Scientist: What surface does this antibody Fv cover on its target, an acyl carrier protein from Nonomuraea?

The target sequence is MRDADPADVDRHVTDIWNTVLAVGPGEADATFGELGGTALAALRMAAQIEDRLGVAIAPVTLLHDGTLGALLGRVRAEHAGRCGP

The starting antibody is VH: EVQLQQSGAELVRAGSSVKMSCKASGYTFTDYNINWVKQRPGQGLEWIGYINPGKGRIKYNEKFKGKTTLTVDKSSSTAYMQLRSLTSEDSAVYFCARDGYVGPPSFIAYWGQGTTLTVSS VL: DIQMTQTTSSLSASLGDRVTISCRASQDVSFFLNWYQQKPDGTVKLLIYYANKLYSGVPSRFSGSGSGTDYSLTISNLEQEDIATYFCQQRYEPPITFGGGTKLEIK

The two are predicted to dock like this:
């Protein structure tokens, strides 16, 4: 992993978010809850993030009704800690 | 080409309401959020909210929830913003502006020319 | 709410200069940071999105940089048409918020 790859982290997390929550047109700033996110969706997202990126995100973090931006920030911080500079 | 044509300048009395329009063309109106942004003279930009004409989702800046109502008319591809209980602090230029992207990461790409509102006592 | 601060409210520079306009967020916005140009006639245009991506049709003399809470817009080789006010804007979480603007004048 390289510190020049924040776009790869963002791409994977965005793909997972859009797919699990079935994001459609004009939903760029919708929260997890506004997109119909459930506890099951949170578990699926956390599992896929760990699978693709090696990052453990507690599913309850997603249930706090955050946006994709908040999730990206959290995953980037955890991903950088795993790979270091 | 994407265009947002806003209604003309308004001079209204304090305490009244005003409704301004934003006619969109050059794209599929129902696919993109329309934002509304306030700019008072000599000051920065303040986001009021947006409306998605297709899904009907509206997000308001909490500061403007009791003040504003966002609506659309899909048949005319026109977005509207109503401001109520006008005071001198509502005197500003108001922009409508379309998002340039349907999903994250998001940004506002296409801006109308602005509508100047002057509230008189 | 996330507050966006542009501490420099106005800036004078000469044609051909390089200038940097700073923007600070009250919390980490994770590159969800956009830059807009407002010409003296009031016309607003997007320049940079996602901190450092140049929007289609924008001259390459504009560039963005930064991360976390600190971001910058750099304009190289200033031209007369760059007389404008520049705003940063976060879209990390609602409400969408803008910096106070930096007015650029060419002396």
């Amino acid at each position: 992993m390289r510190d020049a790859d924040p776009a790869d982290v963002d791409r994977h997390v965005t793909d997972i978010w859009n797919t699990v929550l079935a994001v459609g047109p004009g939903e760029a700033d919708a929260t997890f809850g506004e997109l119909g996110g459930t506890a099951l969706a949170a578990l699926r997202m956390a599992a896929q993030i760990e699978d693709r990126l090696g990052v453990a995100i507690a599913p309850v973090t997603l249930l706090h009704d955050g946006t994709l931006g908040a999730l990206l920030g959290r995953v980037r911080a955890e991903h950088a800690g795993r790979c270091g500079p | 080409e994407v265009q947002l044509q806003q209604s003309g300048a308004e001079l209204v009395r304090a305490g009244s309401s005003v409704k301004m329009s934003c006619k969109a063309s050059g794209y599929t109106f129902t696919d993109y959020n329309i934002n509304w942004v306030k700019q008072r003279p000599g000051q920065g930009l303040e986001w009021i909210g947006y409306i998605n004409p297709g899904k009907g989702r509206i997000k308001y800046n909490e500061k403007f929830k009791g003040k504003t109502t966002l609506t659309v008319d899909k048949s005319s591809s026109t977005a509207y913003m109503q401001l109520r209980s006008l005071t001198s602090e509502d005197s500003a230029v108001y922009f409508c502006a379309r998002d340039g992207y349907v999903g994250p990461p998001s940004f506002i790409a296409y801006w109308g020319q602005g509508t100047t509102l002057t509230v008189s006592s | 709410d996330i507050q966006m601060t542009q501490t420099t409210s106005s800036l004078s520079a000469s044609l051909g200069d390089r200038v940097t306009i700073s923007c600070r967020a009250s919390q980490d916005v994770s590159f969800f940071l956009n830059w807009y140009q407002q010409k003296p006639d009031g016309t607003v245009k997007l320049l940079i999105y996602y901190a450092n991506k140049l929007y289609s049709g924008v001259p390459s003399r504009f560039s963005g940089s930064g991360s976390g809470t600190d971001y910058s817009l750099t304009i190289s080789n200033l031209e007369q048409e760059d007389i404008a006010t520049y705003f940063c804007q976060q879209r990390y979480e609602p409400p969408i918020t803008f910096g106070g603007g930096t007015k650029l004048e060419i002396k």

Colleague: It covers a loop, target Pro25 to Asp29, and nearby helical residues including Glu34, Leu68, Gly69 and Leu72. Numbering is sequential along each chain. Every structure and outcome here is a computed prediction rather than a measurement.

Scientist: Which way does predicted affinity move with light-chain Phe32→Tyr?

Colleague: Downward. Phe32 rests against target Leu72, and a hydroxyl may suit that greasy spot poorly. The variant has no reliable pose, so this is only an inference.

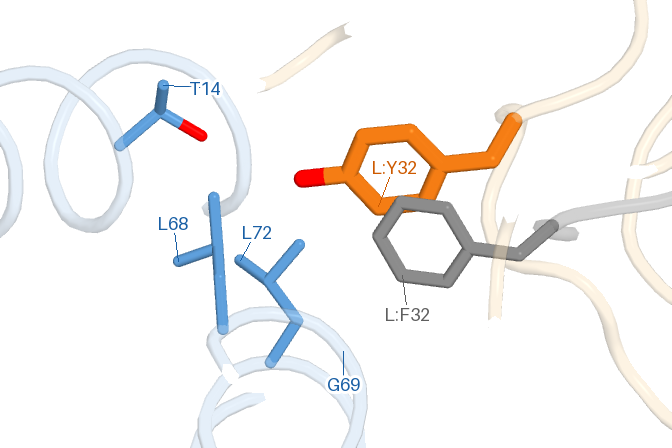
Light-chain Phe32→Tyr near target Leu68 and Leu72, with the old side chain gray, the new one orange and target residues blue. Dashes in these pictures mark polar contacts in a single prediction; only those that persist from model to model count as bonds in the text.

Scientist: What does light-chain Tyr92→Leu do to the modelled interaction?

Colleague: It tightens it, giving a new running best. Both side chains lie against target Gly69, but light-chain Glu93 gains a hydrogen bond to target Thr67, and heavy-chain Pro104 reaches target Asn18. The smaller leucine may let the surfaces settle together.

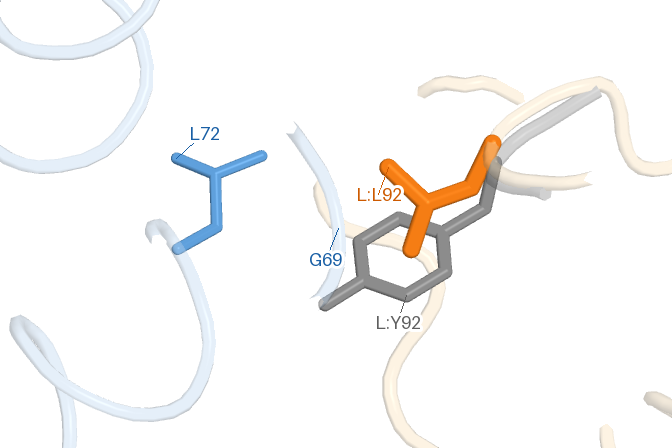
Light-chain Tyr92→Leu near target Gly69 and Leu72, with the old binder laid onto the new pose.

Scientist: Does heavy-chain Pro104→Ser + light-chain Pro94→Ser raise predicted binding?

Colleague: No, it is about flat, so both prolines stay. Ser104 keeps the backbone hydrogen bond to target Asn18 but gives up packing on Thr14, Asn18, Ala28 and Leu68. Ser94 loses target Asp29. New heavy-chain contacts with the target loop may compensate.

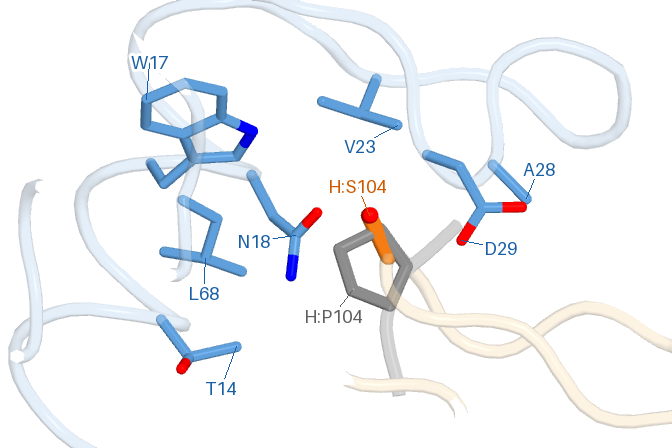
Heavy-chain Pro104→Ser near target Thr14, Asn18, Ala28 and Leu68.

Scientist: Good or bad for predicted binding: heavy-chain Tyr32→Leu + Pro104→Thr?

Colleague: Very good, and both enter the running best. Tyr32 has no steady contact, whereas Leu32 meets the nonpolar ring of target Pro25, as heavy-chain Tyr101 now does in place of Val102. Thr104 keeps only the backbone bond to target Asn18. Heavy-chain Tyr50 and Asn52 gain hydrogen bonds to the backbone of target Ala28 and Gly26. The loop seems better gripped, though neither substitution can take sole credit.

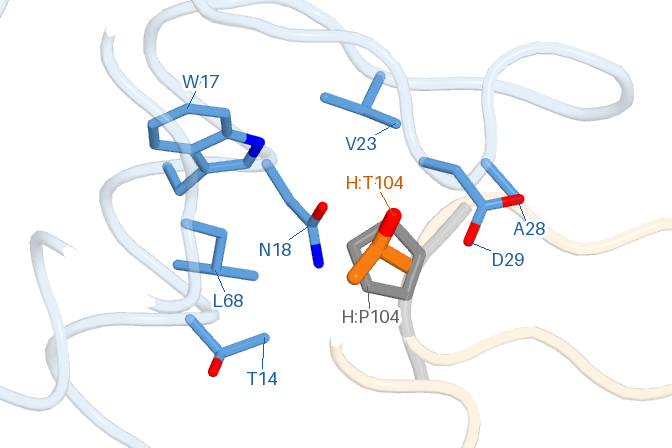
Heavy-chain Pro104→Thr near target Thr14, Asn18, Ala28 and Leu68.

Scientist: Where does expected affinity go with light-chain Ser30→Gly + Arg91→Lys?

Colleague: Sharply down. Gly30 gives up serine's packing on target Asp10 and hydrogen bond to Arg76. Lys91 keeps the salt bridge to target Asp29, but heavy-chain Tyr50 loses its hydrogen bond there. Arginine's broader charged tip may organize that site better, though the pair confounds this.

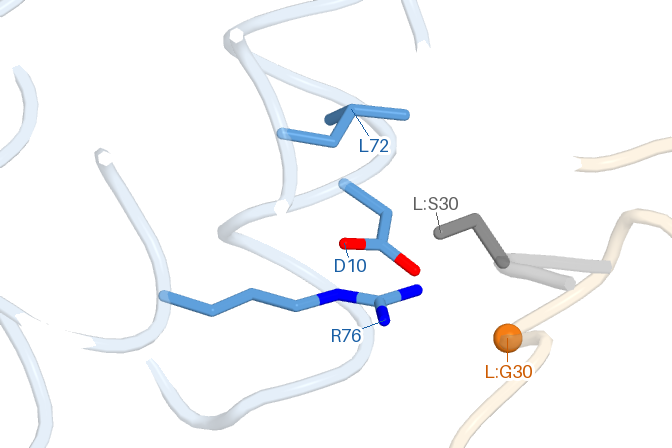
Light-chain Ser30→Gly near target Asp10 and Arg76.

Scientist: How does heavy-chain Gly103→Arg + light-chain Phe31→Tyr affect the predicted interaction?

Colleague: It holds steady, and neither is kept. Where glycine only grazes the target, Arg103 hydrogen-bonds to the backbone of target Asn18 and Val23. Tyr31 keeps phenylalanine's contact with target Asp10 but loses Ala7. Extra hydrogen bonds need not pay, since polar groups must shed water to form them.

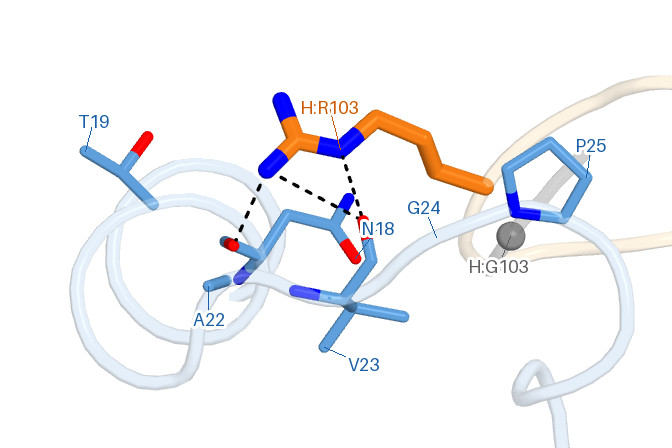
Heavy-chain Gly103→Arg near target Asn18 and Val23.

Scientist: Is light-chain Ser30→Gly + Phe31→Gly predicted to raise binding?

Colleague: No, it lowers it. Without either side chain, these positions lose their hold on target Ala7, Asp10 and Arg76, and light-chain Phe32 slips off target Leu68. Adjacent glycines may also make this binder loop too flexible.

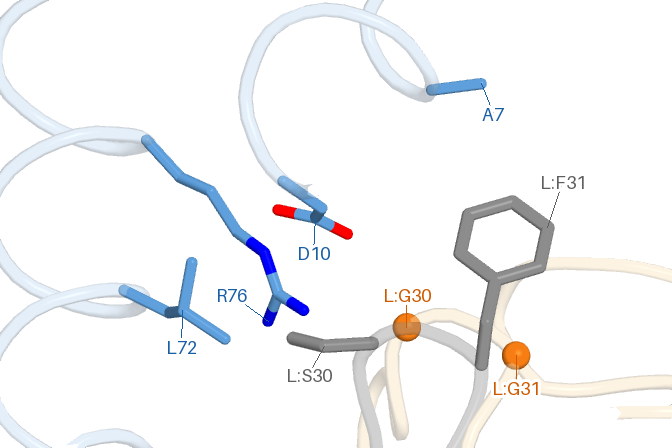
Light-chain Ser30→Gly + Phe31→Gly near target Ala7, Asp10 and Arg76.

Scientist: Is heavy-chain Ser106→Val good or bad for modelled binding?

Colleague: Bad. Serine only brushes target Ala28, while valine packs against it, so the contacts do not explain the decline.

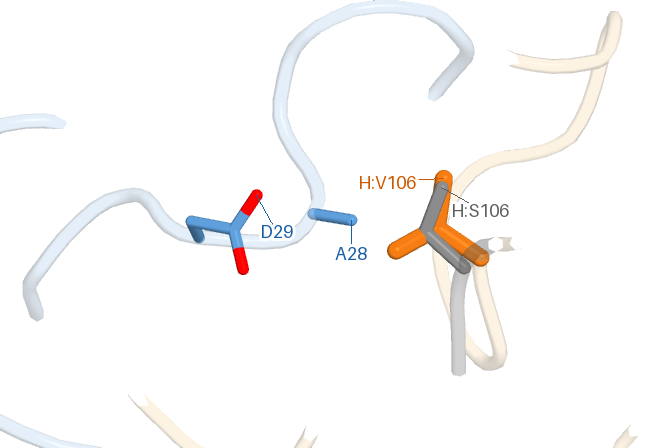
Heavy-chain Ser106→Val near target Ala28 and Asp29.

Scientist: Which direction does predicted affinity take with light-chain Ser30→Gly + Phe31→Tyr?

Colleague: Upward, and this becomes the running best. Gly30 again surrenders serine's contacts, but the backbone of light-chain Asp28 now hydrogen-bonds to target Arg76. The ring at 31 trades target Ala7 for Arg11 and keeps Asp10. With Gly30 present, tyrosine clearly beats glycine at 31. Since Tyr31 brings no gain in its earlier pairing, Gly30 may help position it.

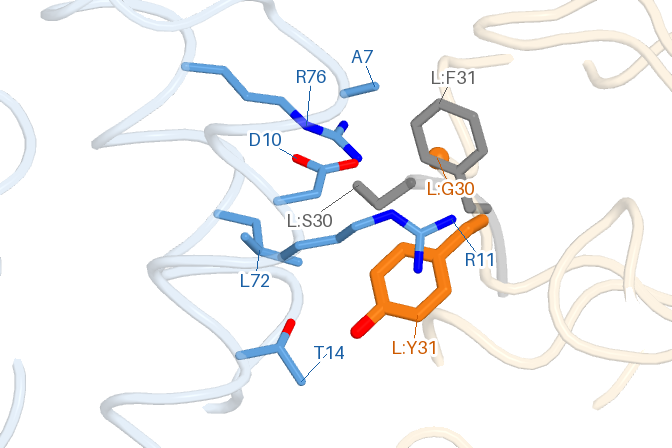
Light-chain Ser30→Gly + Phe31→Tyr near target Asp10, Arg11 and Arg76.

Scientist: What happens to the computed interaction with heavy-chain Lys55→Leu + Thr104→Asp?

Colleague: It loosens greatly, and no dependable pose emerges. In the running best, Lys55 lies against target Glu27 and Thr104 bonds through its backbone to target Asn18. Removing a positive charge and adding a negative one plausibly suits this acidic surface badly.

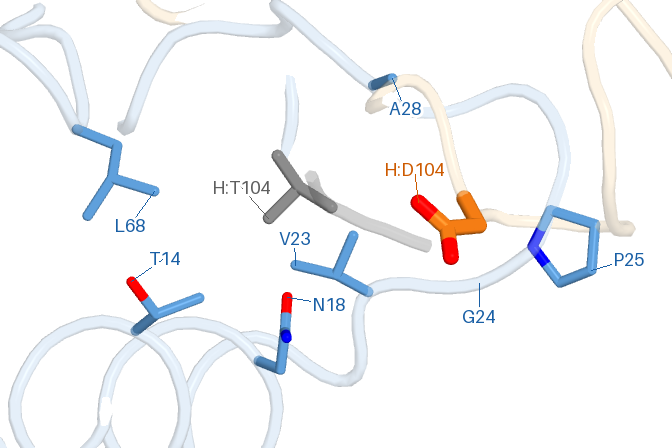
Heavy-chain Thr104→Asp near target Asn18 and Ala28, with the variant laid onto the earlier design's pose.

Scientist: Does heavy-chain Lys55→Asn + Tyr101→Leu improve predicted binding?

Colleague: No, it weakens it. Leu101 covers target Pro25 as tyrosine does, but Asn55 loses target Glu27. Both variants lacking Lys55 decline, suggesting a long, positive side chain helps, though neither isolates it.

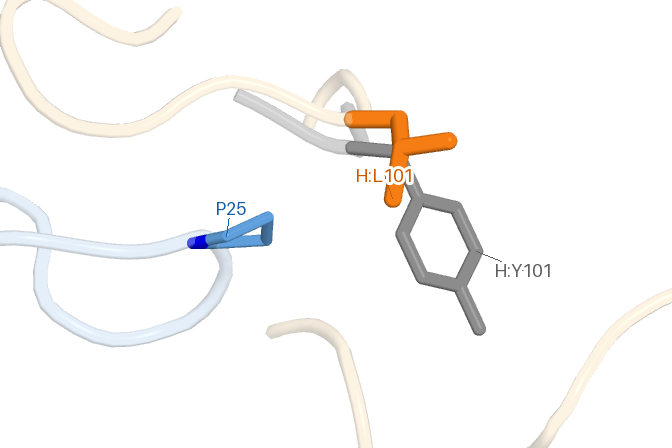
Heavy-chain Tyr101→Leu near target Pro25.

Scientist: Good or bad for expected binding: light-chain Leu92→Lys + Glu93→Phe?

Colleague: Bad. Lys92 leaves target Gly69, packs on Leu72 and forms a salt bridge with Asp10, but sits near the similarly charged Arg76. Phe93 takes over target Gly69 and forfeits glutamate's hydrogen bond to Thr67. Light-chain Asp28 also loses its backbone bond to target Arg76. These costs seem to outweigh the salt bridge.

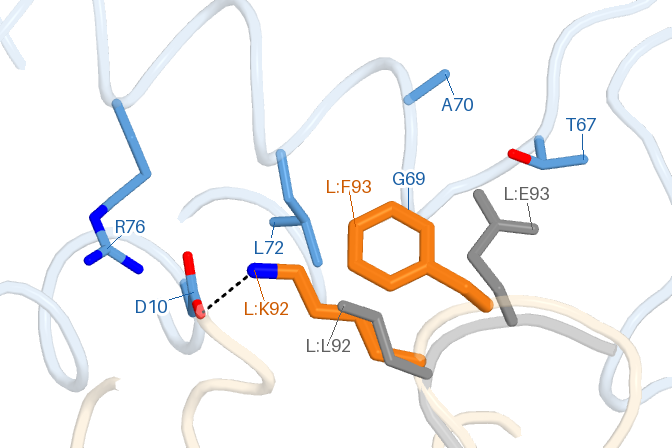
Light-chain Leu92→Lys + Glu93→Phe near target Asp10, Thr67, Gly69 and Arg76.

Scientist: How does predicted affinity move with light-chain Leu92→Ala?

Colleague: Steeply downward. Alanine hardly reaches target Gly69, and light-chain Pro94 loses target Asp29. Glycine offers no side chain, so the binder probably has to fill the space. Leucine appears to fit it better than either alanine or tyrosine.

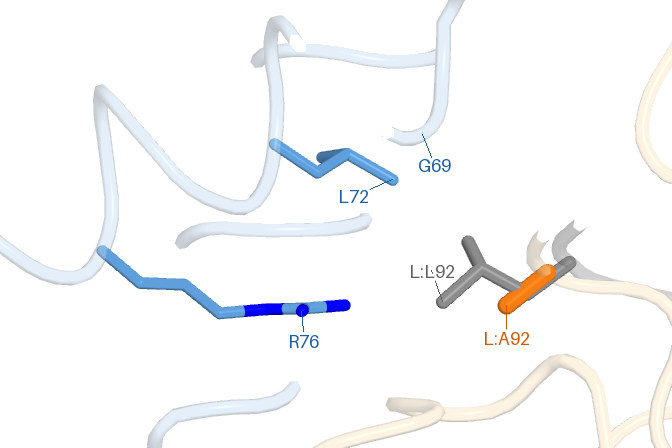
Light-chain Leu92→Ala near target Gly69 and Leu72.

Scientist: What does heavy-chain Asn33→Arg + Tyr101→Arg do to the modelled interaction?

Colleague: It loosens it severely, and the antibody docks differently. Asn33 and Tyr101 lie against target Gly26 and Pro25. Arg33 instead hydrogen-bonds to the backbone of target Glu50, while Arg101 merely skims target Arg82 and Gly84. Long, charged side chains probably fit poorly against that uncharged stretch of loop.

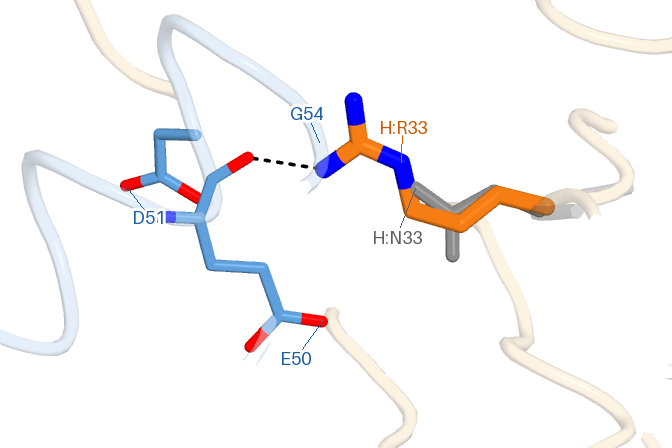
Heavy-chain Asn33→Arg near target Glu50, Asp51 and Gly54, with the old binder laid onto the new pose.

Scientist: Does heavy-chain Tyr50→Arg + light-chain Asp28→Tyr raise computed binding?

Colleague: No, it lowers it greatly. Arg50 forms a salt bridge with target Asp29, replacing tyrosine's packing there and its hydrogen bonds to Asp29 and the Ala28 backbone. Tyr28 touches target Pro6, Asp10 and Arg76 and hydrogen-bonds to Asp10, but forfeits aspartate's salt bridge to Arg76. Heavy-chain Arg57 and Lys59 also lose their salt bridges to target Glu34. Either substitution could be responsible.

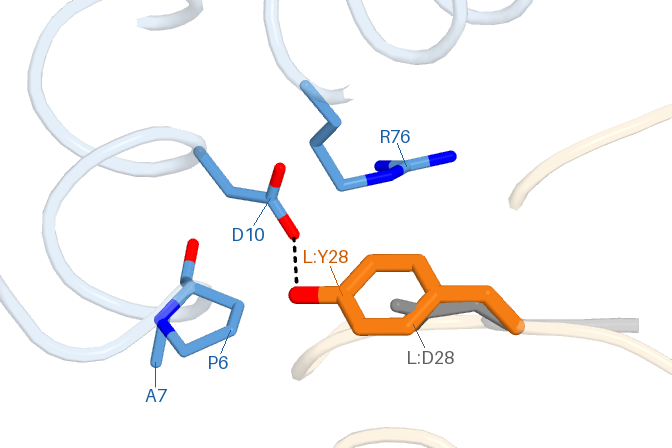
Light-chain Asp28→Tyr near target Pro6, Asp10 and Arg76.

Scientist: Is light-chain Pro94→Ala good or bad for predicted binding?

Colleague: Neither, and proline stays. Alanine loses the packing on target Asp29, so that contact apparently contributes little.

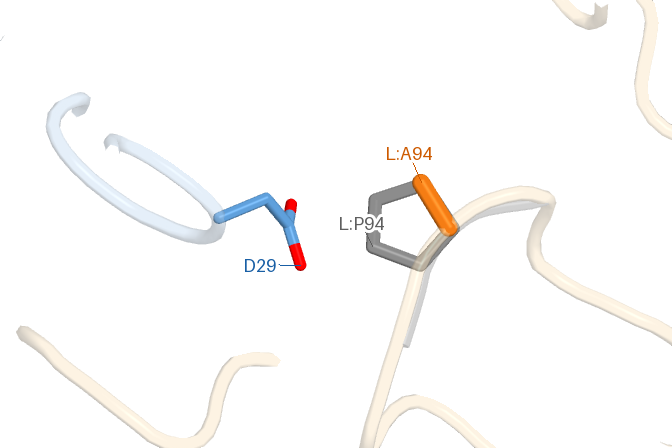
Light-chain Pro94→Ala near target Asp29.

Scientist: Where does expected affinity go with light-chain Tyr50→Phe?

Colleague: It stays about level, so tyrosine remains. It only grazes target Arg11, and phenylalanine makes no lasting contact, so the hydroxyl seems dispensable.

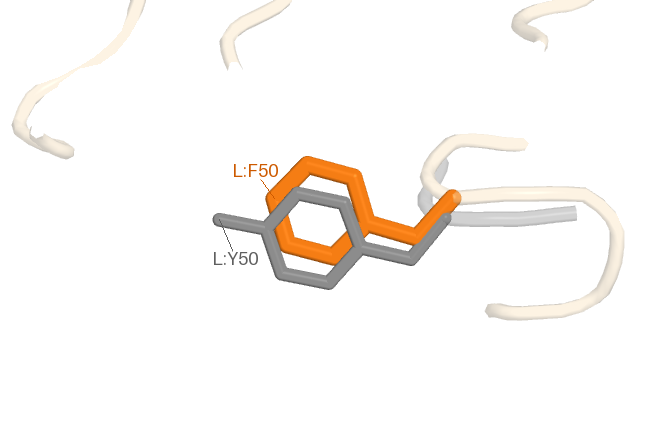
Light-chain Tyr50→Phe, with no target residue close enough to be drawn.

Scientist: Which design is best overall?

Colleague: The one carrying heavy-chain Tyr32→Leu + Pro104→Thr and light-chain Ser30→Gly + Phe31→Tyr + Tyr92→Leu. It is predicted to bind far better than the start, with a confidently modelled interface.

Its sequence is VH: EVQLQQSGAELVRAGSSVKMSCKASGYTFTDLNINWVKQRPGQGLEWIGYINPGKGRIKYNEKFKGKTTLTVDKSSSTAYMQLRSLTSEDSAVYFCARDGYVGTPSFIAYWGQGTTLTVSS VL: DIQMTQTTSSLSASLGDRVTISCRASQDVGYFLNWYQQKPDGTVKLLIYYANKLYSGVPSRFSGSGSGTDYSLTISNLEQEDIATYFCQQRLEPPITFGGGTKLEIK

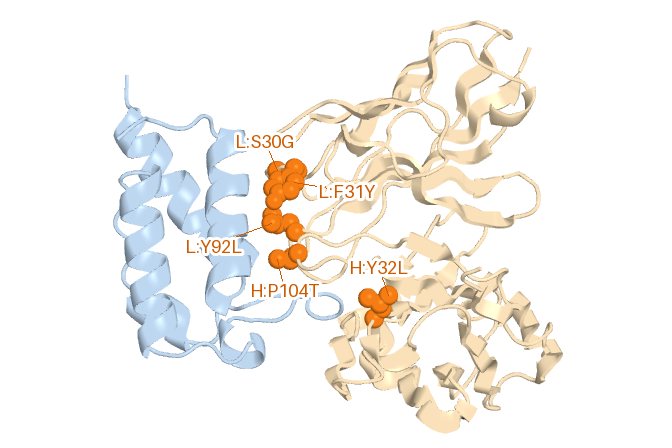
The whole final complex, with the target pale blue, the binder pale orange and side chains that differ from the start as orange spheres.

Scientist: What does this target want from a binder?

Colleague: At the target loop, the predictions favor uncharged side chains: heavy-chain Leu32 and Tyr101 over Pro25, and Asn33 and Asn52 at Gly26, with Thr104 bonding to target Asn18 nearby. Target Asp29 takes a hydrogen bond from heavy-chain Tyr50 and a salt bridge from light-chain Arg91. Positive heavy-chain Lys55, Arg57 and Lys59 face target Glu27 and Glu34.

On the helices, they favor nonpolar light-chain Phe32 against target Leu68 and Leu72, and medium-sized Leu92 over Gly69. Light-chain Glu93 bonds to target Thr67, Asp28 pairs with target Arg76, and Tyr31, alongside Gly30, covers target Asp10 and Arg11.

Single substitutions argue against tyrosine at light-chain 32, alanine or tyrosine at light-chain 92, and valine at heavy-chain 106. Paired ones warn, less certainly, against arginines at target Pro25 and Gly26, removing heavy-chain Lys55, and trading several established contacts for one new salt bridge.